# Mutating a minibinder against a DUF2161 domain-containing phosphodiesterase

The target, a DUF2161 domain-containing phosphodiesterase or possibly one domain of it, has this sequence: MTETSLYKPVKRFLEGLGYLVKGEIGHCDVVGLREGEPPVVVVCELKMQFNMDLLLQAVDRASACDEVWLAARMSKRGKGREHDARFRNLCRRLGFGLLGVTGAGGVELLLSPAALAPRRDPRKRSRLIEEHRRRRGDPAEGGMTRQPIMTAYRQEALSCAAMLVDGPKRPRDLRPANPNAQKILHRNVYGWFVSPERGIYDITDAGRAALLRWPVEAPAP

The starting design is a 63-residue minibinder: DDDGRPFTADELERLIPVLAERAEEYAVRDDETGGPRFDTDADRRYYIHYQRVAAYVEEMLAS

The site on the target includes a helical stretch from Met52 to Ser63, another from Arg81 to Leu94, and a loop from Ala117 to Arg120. It mixes nonpolar side chains with many charged ones, chiefly arginines. The binder meets it with an N-terminal loop and two helices.

All structures and binding effects described here are predicted by computation, and none is measured in a laboratory. Each candidate carries one mutation and is compared with the template, the best design up to that point.

## Aromatic residues of the loop and helix 2

The first candidate is Phe7Glu. This binder is predicted to bind more weakly than the template. In the starting design, the binder's Phe7 reaches from the N-terminal loop to pack against target Met52, Arg81 and Phe87. With glutamate there, the complex cannot be modelled confidently, so its new contacts are unknown. A negative charge might seem to suit Arg81, but it probably cannot replace a ring lying against methionine and phenylalanine. Phe7 stays.

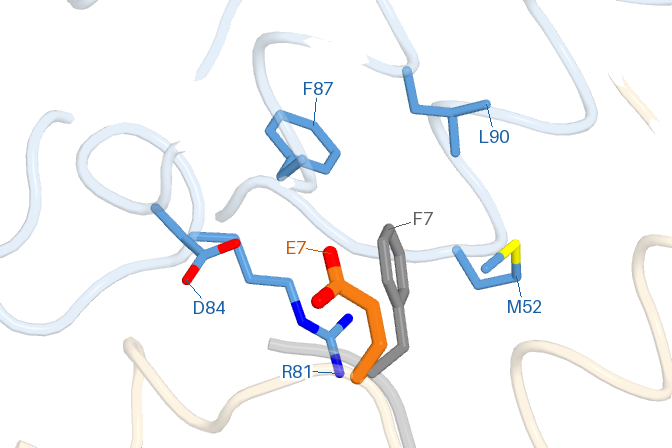
Phe7Glu laid onto the template's pose near target Met52, Arg81 and Phe87, with the old side chain gray, the new one orange and target residues blue. Throughout, dashed lines are the polar contacts of just the one model drawn; the text goes by what most predictions agree on, which may be fewer bonds.

The Tyr56Ala variant is predicted to bind the target worse. On the binder's helix 2, Tyr56 hydrogen-bonds to target Asn89 and packs against Asn89, Leu90 and Arg93. Alanine has neither the reach nor the polar group to do the same, which may explain why the variant has no reliable placement on the target.

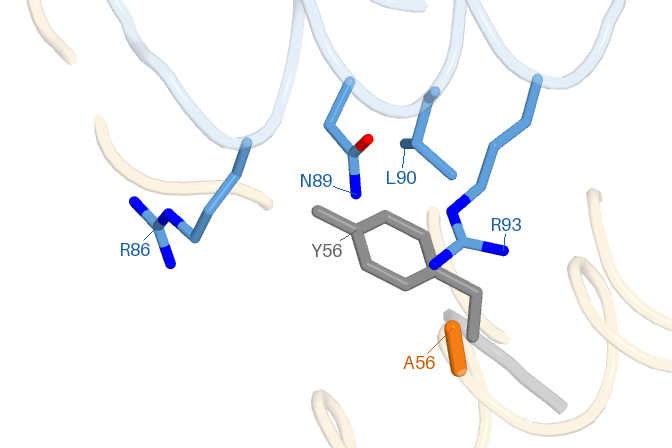
Tyr56Ala with target Arg86, Asn89, Leu90 and Arg93.

Tyr56Glu is evaluated next, and the predicted effect on binding is unfavorable. Again the binding geometry is uncertain. Glutamate can accept hydrogen bonds and could in principle pair with target Arg93, yet it does not substitute for tyrosine. Taken with the alanine result, this suggests that the position needs the broad surface of a ring, perhaps along with its hydroxyl. The template keeps Tyr56.

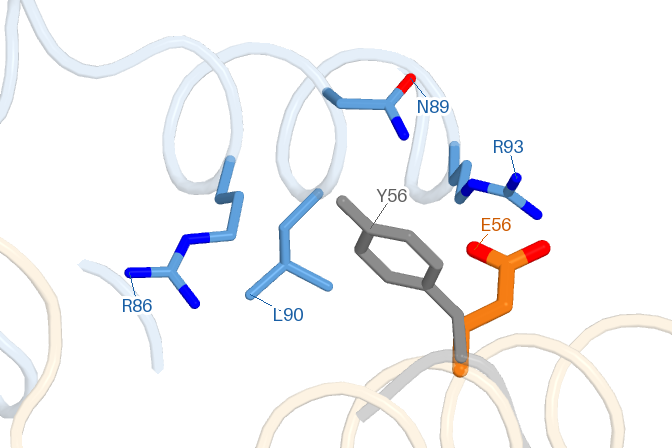
Tyr56Glu laid onto the template's pose near target Arg86, Asn89, Leu90 and Arg93.

## The N-terminal loop and the ends of helix 2

With Arg5Trp, the binder is expected to bind about as strongly as the template. The binder's Arg5 has no persistent contact with the target at this stage, whereas tryptophan rests against target Asp84. A large ring gains little from a charged surface residue, which may be why the added contact brings no clear benefit. The mutation is not kept.

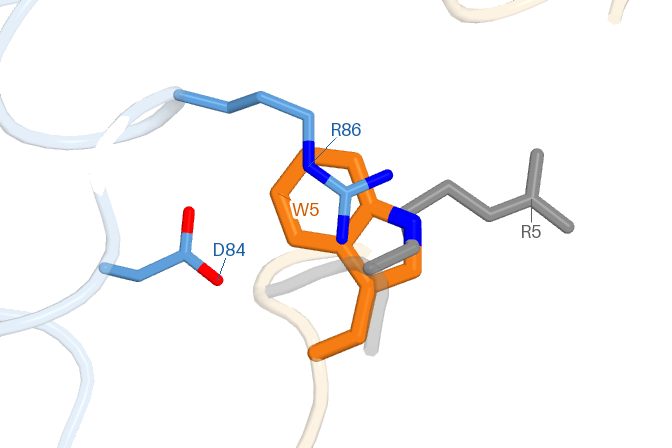
Arg5Trp with target Asp84 and Arg86.

The Asp43Ala variant is predicted to bind about as well as the template. Neither aspartate nor alanine at this position in the binder's helix 2 holds a steady contact with the target. Although target Arg119 and Arg120 are nearby, the negative charge appears to contribute little in this design. The template is unchanged.

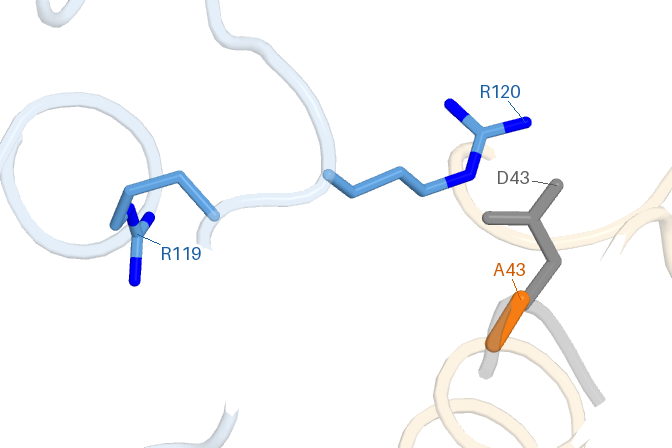
Asp43Ala with target Arg119 and Arg120.

For Pro6Gly, the computed effect on binding is neutral. The binder's Pro6 only grazes target Arg81 and Arg86, and glycine similarly brushes Arg81 and Asp84. Replacing the most constrained residue with the most flexible one can unsettle a loop, but here there seems to be little packing to lose. Pro6 remains.

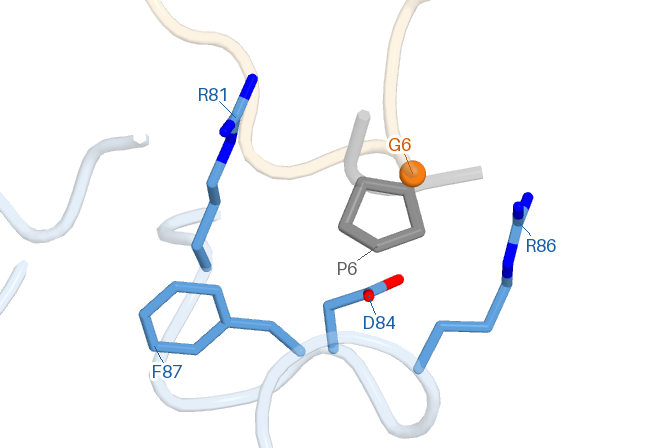
Pro6Gly with target Arg81, Asp84, Arg86 and Phe87.

The next candidate, Leu61Lys, is predicted to bind much more strongly than the template. Position 61 lies near the end of the binder's helix 2, and neither side chain makes a lasting contact with the target. The differences appear in the binder's N-terminal loop: Asp3 gains a backbone-to-backbone hydrogen bond with target Arg81, and Phe7 extends its packing to target Leu55. Meanwhile, binder Arg5 comes close to the like charge of Arg81, and binder Glu11 loses its salt bridge to that residue.

Lysine suits a solvent-facing helix position better than leucine does, so an indirect effect is plausible, but the contacts do not explain how it arises. Leu61Lys becomes the template.

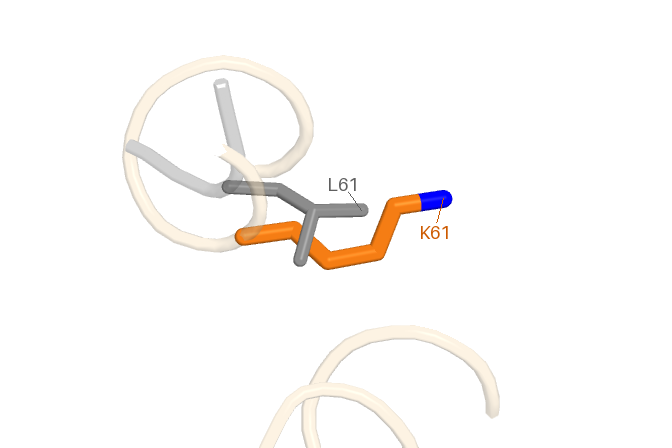
Leu61Lys, with no target residue close enough to be drawn.

The Gly4Gln variant is expected to bind about as well as this new template. The binder's Gly4 lightly touches target Lys79, Gly80 and Arg81, while glutamine packs against Lys79. Elsewhere, binder Asp3 approaches the like charge of target Glu82, and binder His49 loses packing against target Arg93. These shifts may offset one another or simply matter little. Gly4 is retained.

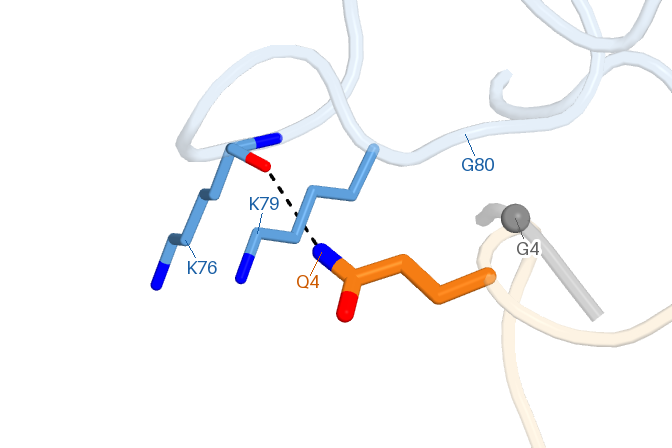
Gly4Gln near target Lys76, Lys79 and Gly80, with the old binder laid onto the new pose.

Phe7Ala is evaluated, and its predicted effect on binding is strongly unfavorable. In the current template, the binder's Phe7 packs against target Asn51, Met52, Leu55, Arg81 and Phe87. Alanine leaves no confidently modelled complex. Because both a charged replacement and a small nonpolar one fare worse, the likely requirement is a large hydrophobic group that fills this space. Phe7 stays in the template.

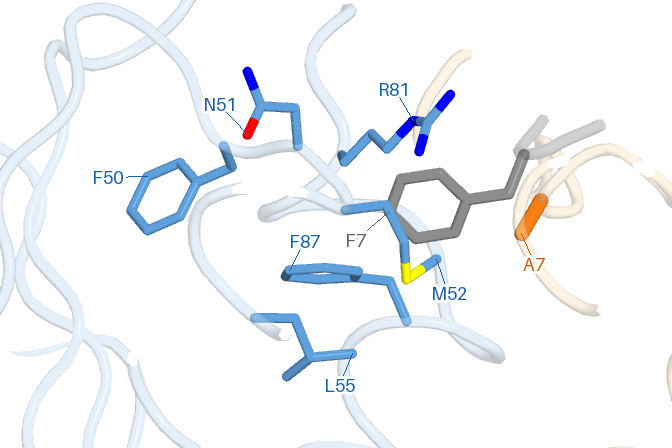
Phe7Ala with target Phe50, Asn51, Met52, Leu55, Arg81 and Phe87.

## Helix 2 and the target backbone

The Tyr46Asn candidate is predicted to bind more strongly than the template. The binder's Tyr46 packs against target Ala117 and Pro118, whereas the smaller asparagine makes only glancing contact with Ala117. The gains come from the binder's helix 1: Tyr26 hydrogen-bonds to the backbone of target Ala117, Glu25 hydrogen-bonds to target Ser63, and Leu15 packs against target Leu55. Binder His49 loses some packing against target Arg93.

One reading is that removing the ring lets helix 1 settle more closely onto the target. A residue can touch the target without being the best occupant of its position. Tyr46Asn joins Leu61Lys in the template.

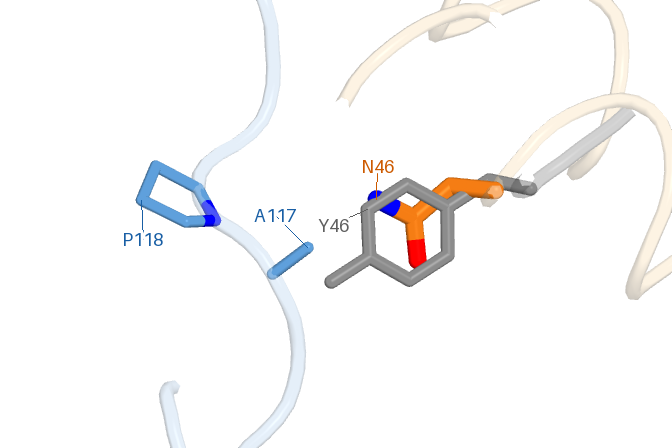
Tyr46Asn with target Ala117 and Pro118.

The His49Phe variant is predicted to bind the target far worse. The binder's His49 hydrogen-bonds to the backbone of target Arg93. Phenylalanine packs against Arg93 and Leu94, but its ring has no polar atom to maintain that bond. Farther away, binder Asp3 loses its contacts with target Gln49 and Arg81, and binder Leu15 parts from target Leu55. The histidine's directional bond probably helps position the binder in a way that extra nonpolar contact cannot. His49 is kept.

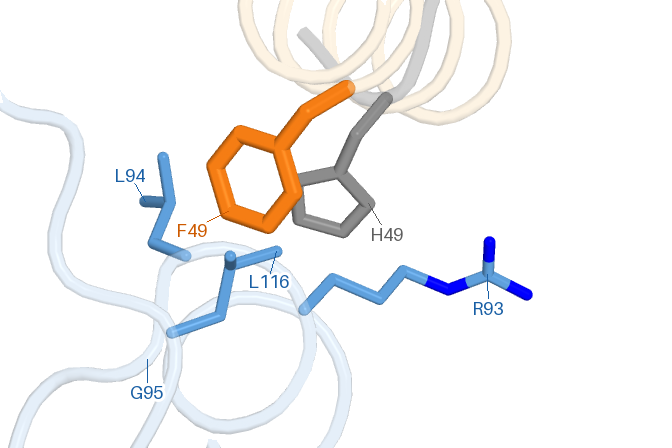
His49Phe with target Arg93, Leu94, Gly95 and Leu116.

## Helix 1 and the loop before it

For Leu12Trp, the computed effect on binding is neutral. The binder's Leu12 hardly reaches target Met52, while tryptophan packs against target Arg86 and Leu90. Binder Arg22 gains packing on target Ser63, and binder Tyr56 gains a hydrogen bond to the backbone of target Arg86. However, the bond from binder Glu25 to Ser63 disappears, as does the packing of binder Tyr26 on target Ala117 and binder Met60 on Leu90. The larger ring seems to trade one set of contacts for another, and the template is unchanged.

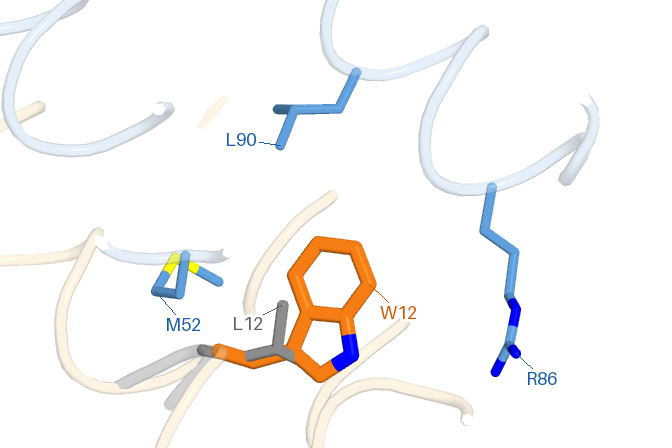
Leu12Trp near target Met52, Arg86 and Leu90, with the old binder laid onto the new pose.

With Arg22Thr, the binder is expected to bind much more weakly than the template. The binder's Arg22 packs against target Val59 and hydrogen-bonds to Ser63, despite lying near the positive charge of Lys124. Threonine only skims Val59. Binder Val18 and Leu19 gain packing and the Glu11 salt bridge to target Arg81 returns, but binder Asp3, Phe7 and Leu15 each lose contact they had with the target.

Arginine offers a long nonpolar stem and a polar tip, and that combination apparently outweighs any repulsion from Lys124. Arg22 stays.

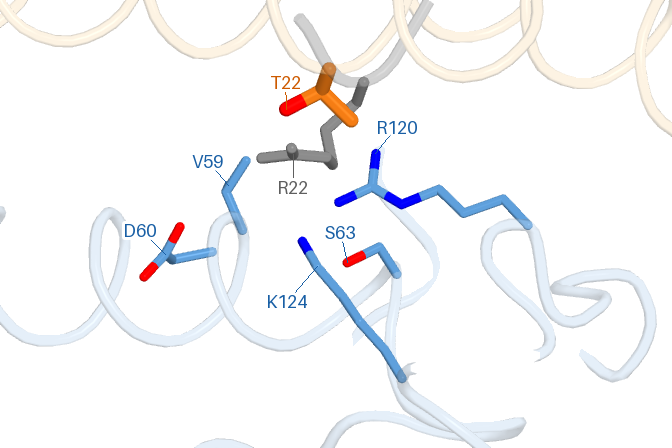
Arg22Thr with target Val59, Asp60, Ser63, Arg120 and Lys124.

The Leu15Ile variant is predicted to bind far worse than the template. The binder's Leu15 packs against target Met52, Leu55 and Leu56, and isoleucine keeps Met52 and Leu56 but misses Leu55. Binder Asp3 also loses its hold on target Gln49 and Arg81. New packing by binder Phe7 and Val18, along with the restored Glu11 salt bridge, does not compensate. The two side chains are isomers, but isoleucine branches closer to the backbone, so shape is the likely cause. Leu15 remains.

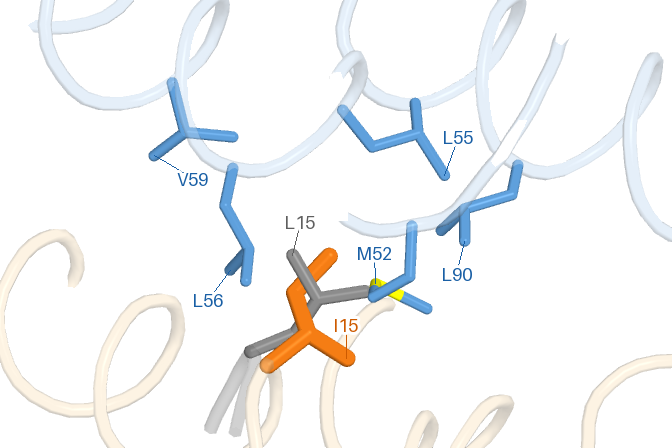
Leu15Ile with target Met52, Leu55, Leu56, Val59 and Leu90.

Arg5Gly is evaluated, and the predicted effect on binding is unfavorable. The binder's Arg5 now hydrogen-bonds through its backbone to target Arg81, with the two positive charges close together. Glycine keeps the bond and removes the charge. Even so, binder Asp3 loses its contacts with target Gln49 and Arg81, and binder Leu15 loses target Leu55, while Val18, Leu19 and Arg22 gain packing farther along helix 1.

Tryptophan is tolerated here in the starting design, so arginine itself may not be essential. Glycine may simply leave the loop too flexible, although the two mutations are made on different templates. Arg5 is retained.

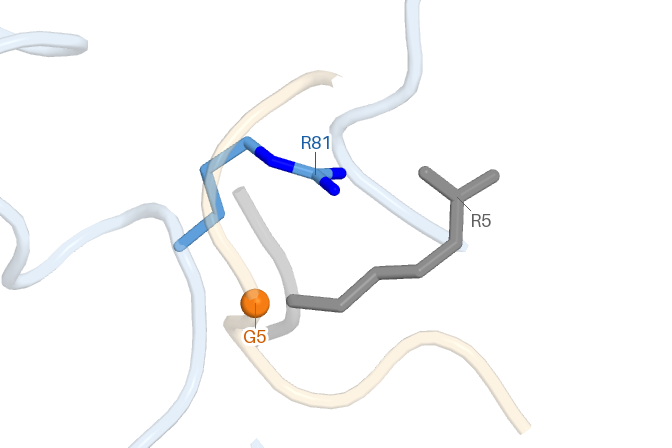
Arg5Gly with target Arg81.

## The whole interface

The best design overall is Tyr46Asn/Leu61Lys, which is predicted to bind far better than the starting design and has a confidently modelled interface. Its sequence is: DDDGRPFTADELERLIPVLAERAEEYAVRDDETGGPRFDTDADRRNYIHYQRVAAYVEEMKAS

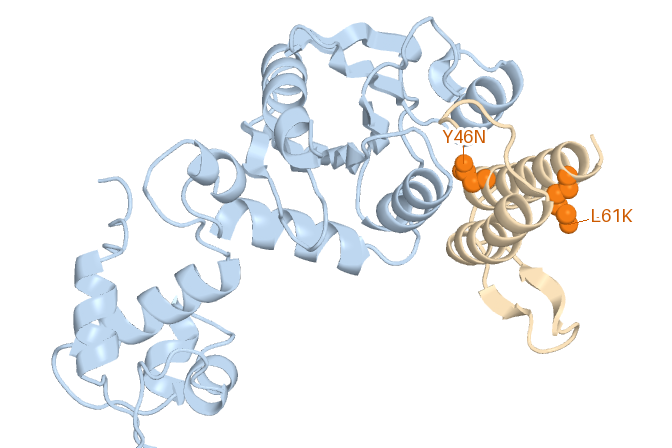
The final complex, with the target pale blue, the binder pale orange and the side chains that differ from the start shown as orange spheres.

The predictions favor well-fitted hydrophobic side chains around target Met52, Leu55 and Phe87: a large ring at binder position 7 and leucine at 15. They also favor residues that combine bulk with hydrogen bonding, namely tyrosine at 56 for target Asn89, Leu90 and Arg93, histidine at 49 for the Arg93 backbone, and arginine at 22 for target Val59 and Ser63. At binder position 46 they prefer a small polar residue to tyrosine, and at 61, away from the target, lysine to leucine.

The models argue against shrinking or acidifying binder positions 7 and 56, removing the polar ring at 49, shortening 22, placing isoleucine at 15 or putting glycine at 5. Positions 4, 6, 12 and 43 tolerate the substitutions tried. Among the later candidates, weaker predicted binding repeatedly accompanies loss of the backbone bond between binder Asp3 and target Arg81 and of the packing between binder Leu15 and target Leu55, so the predictions favor designs that preserve both.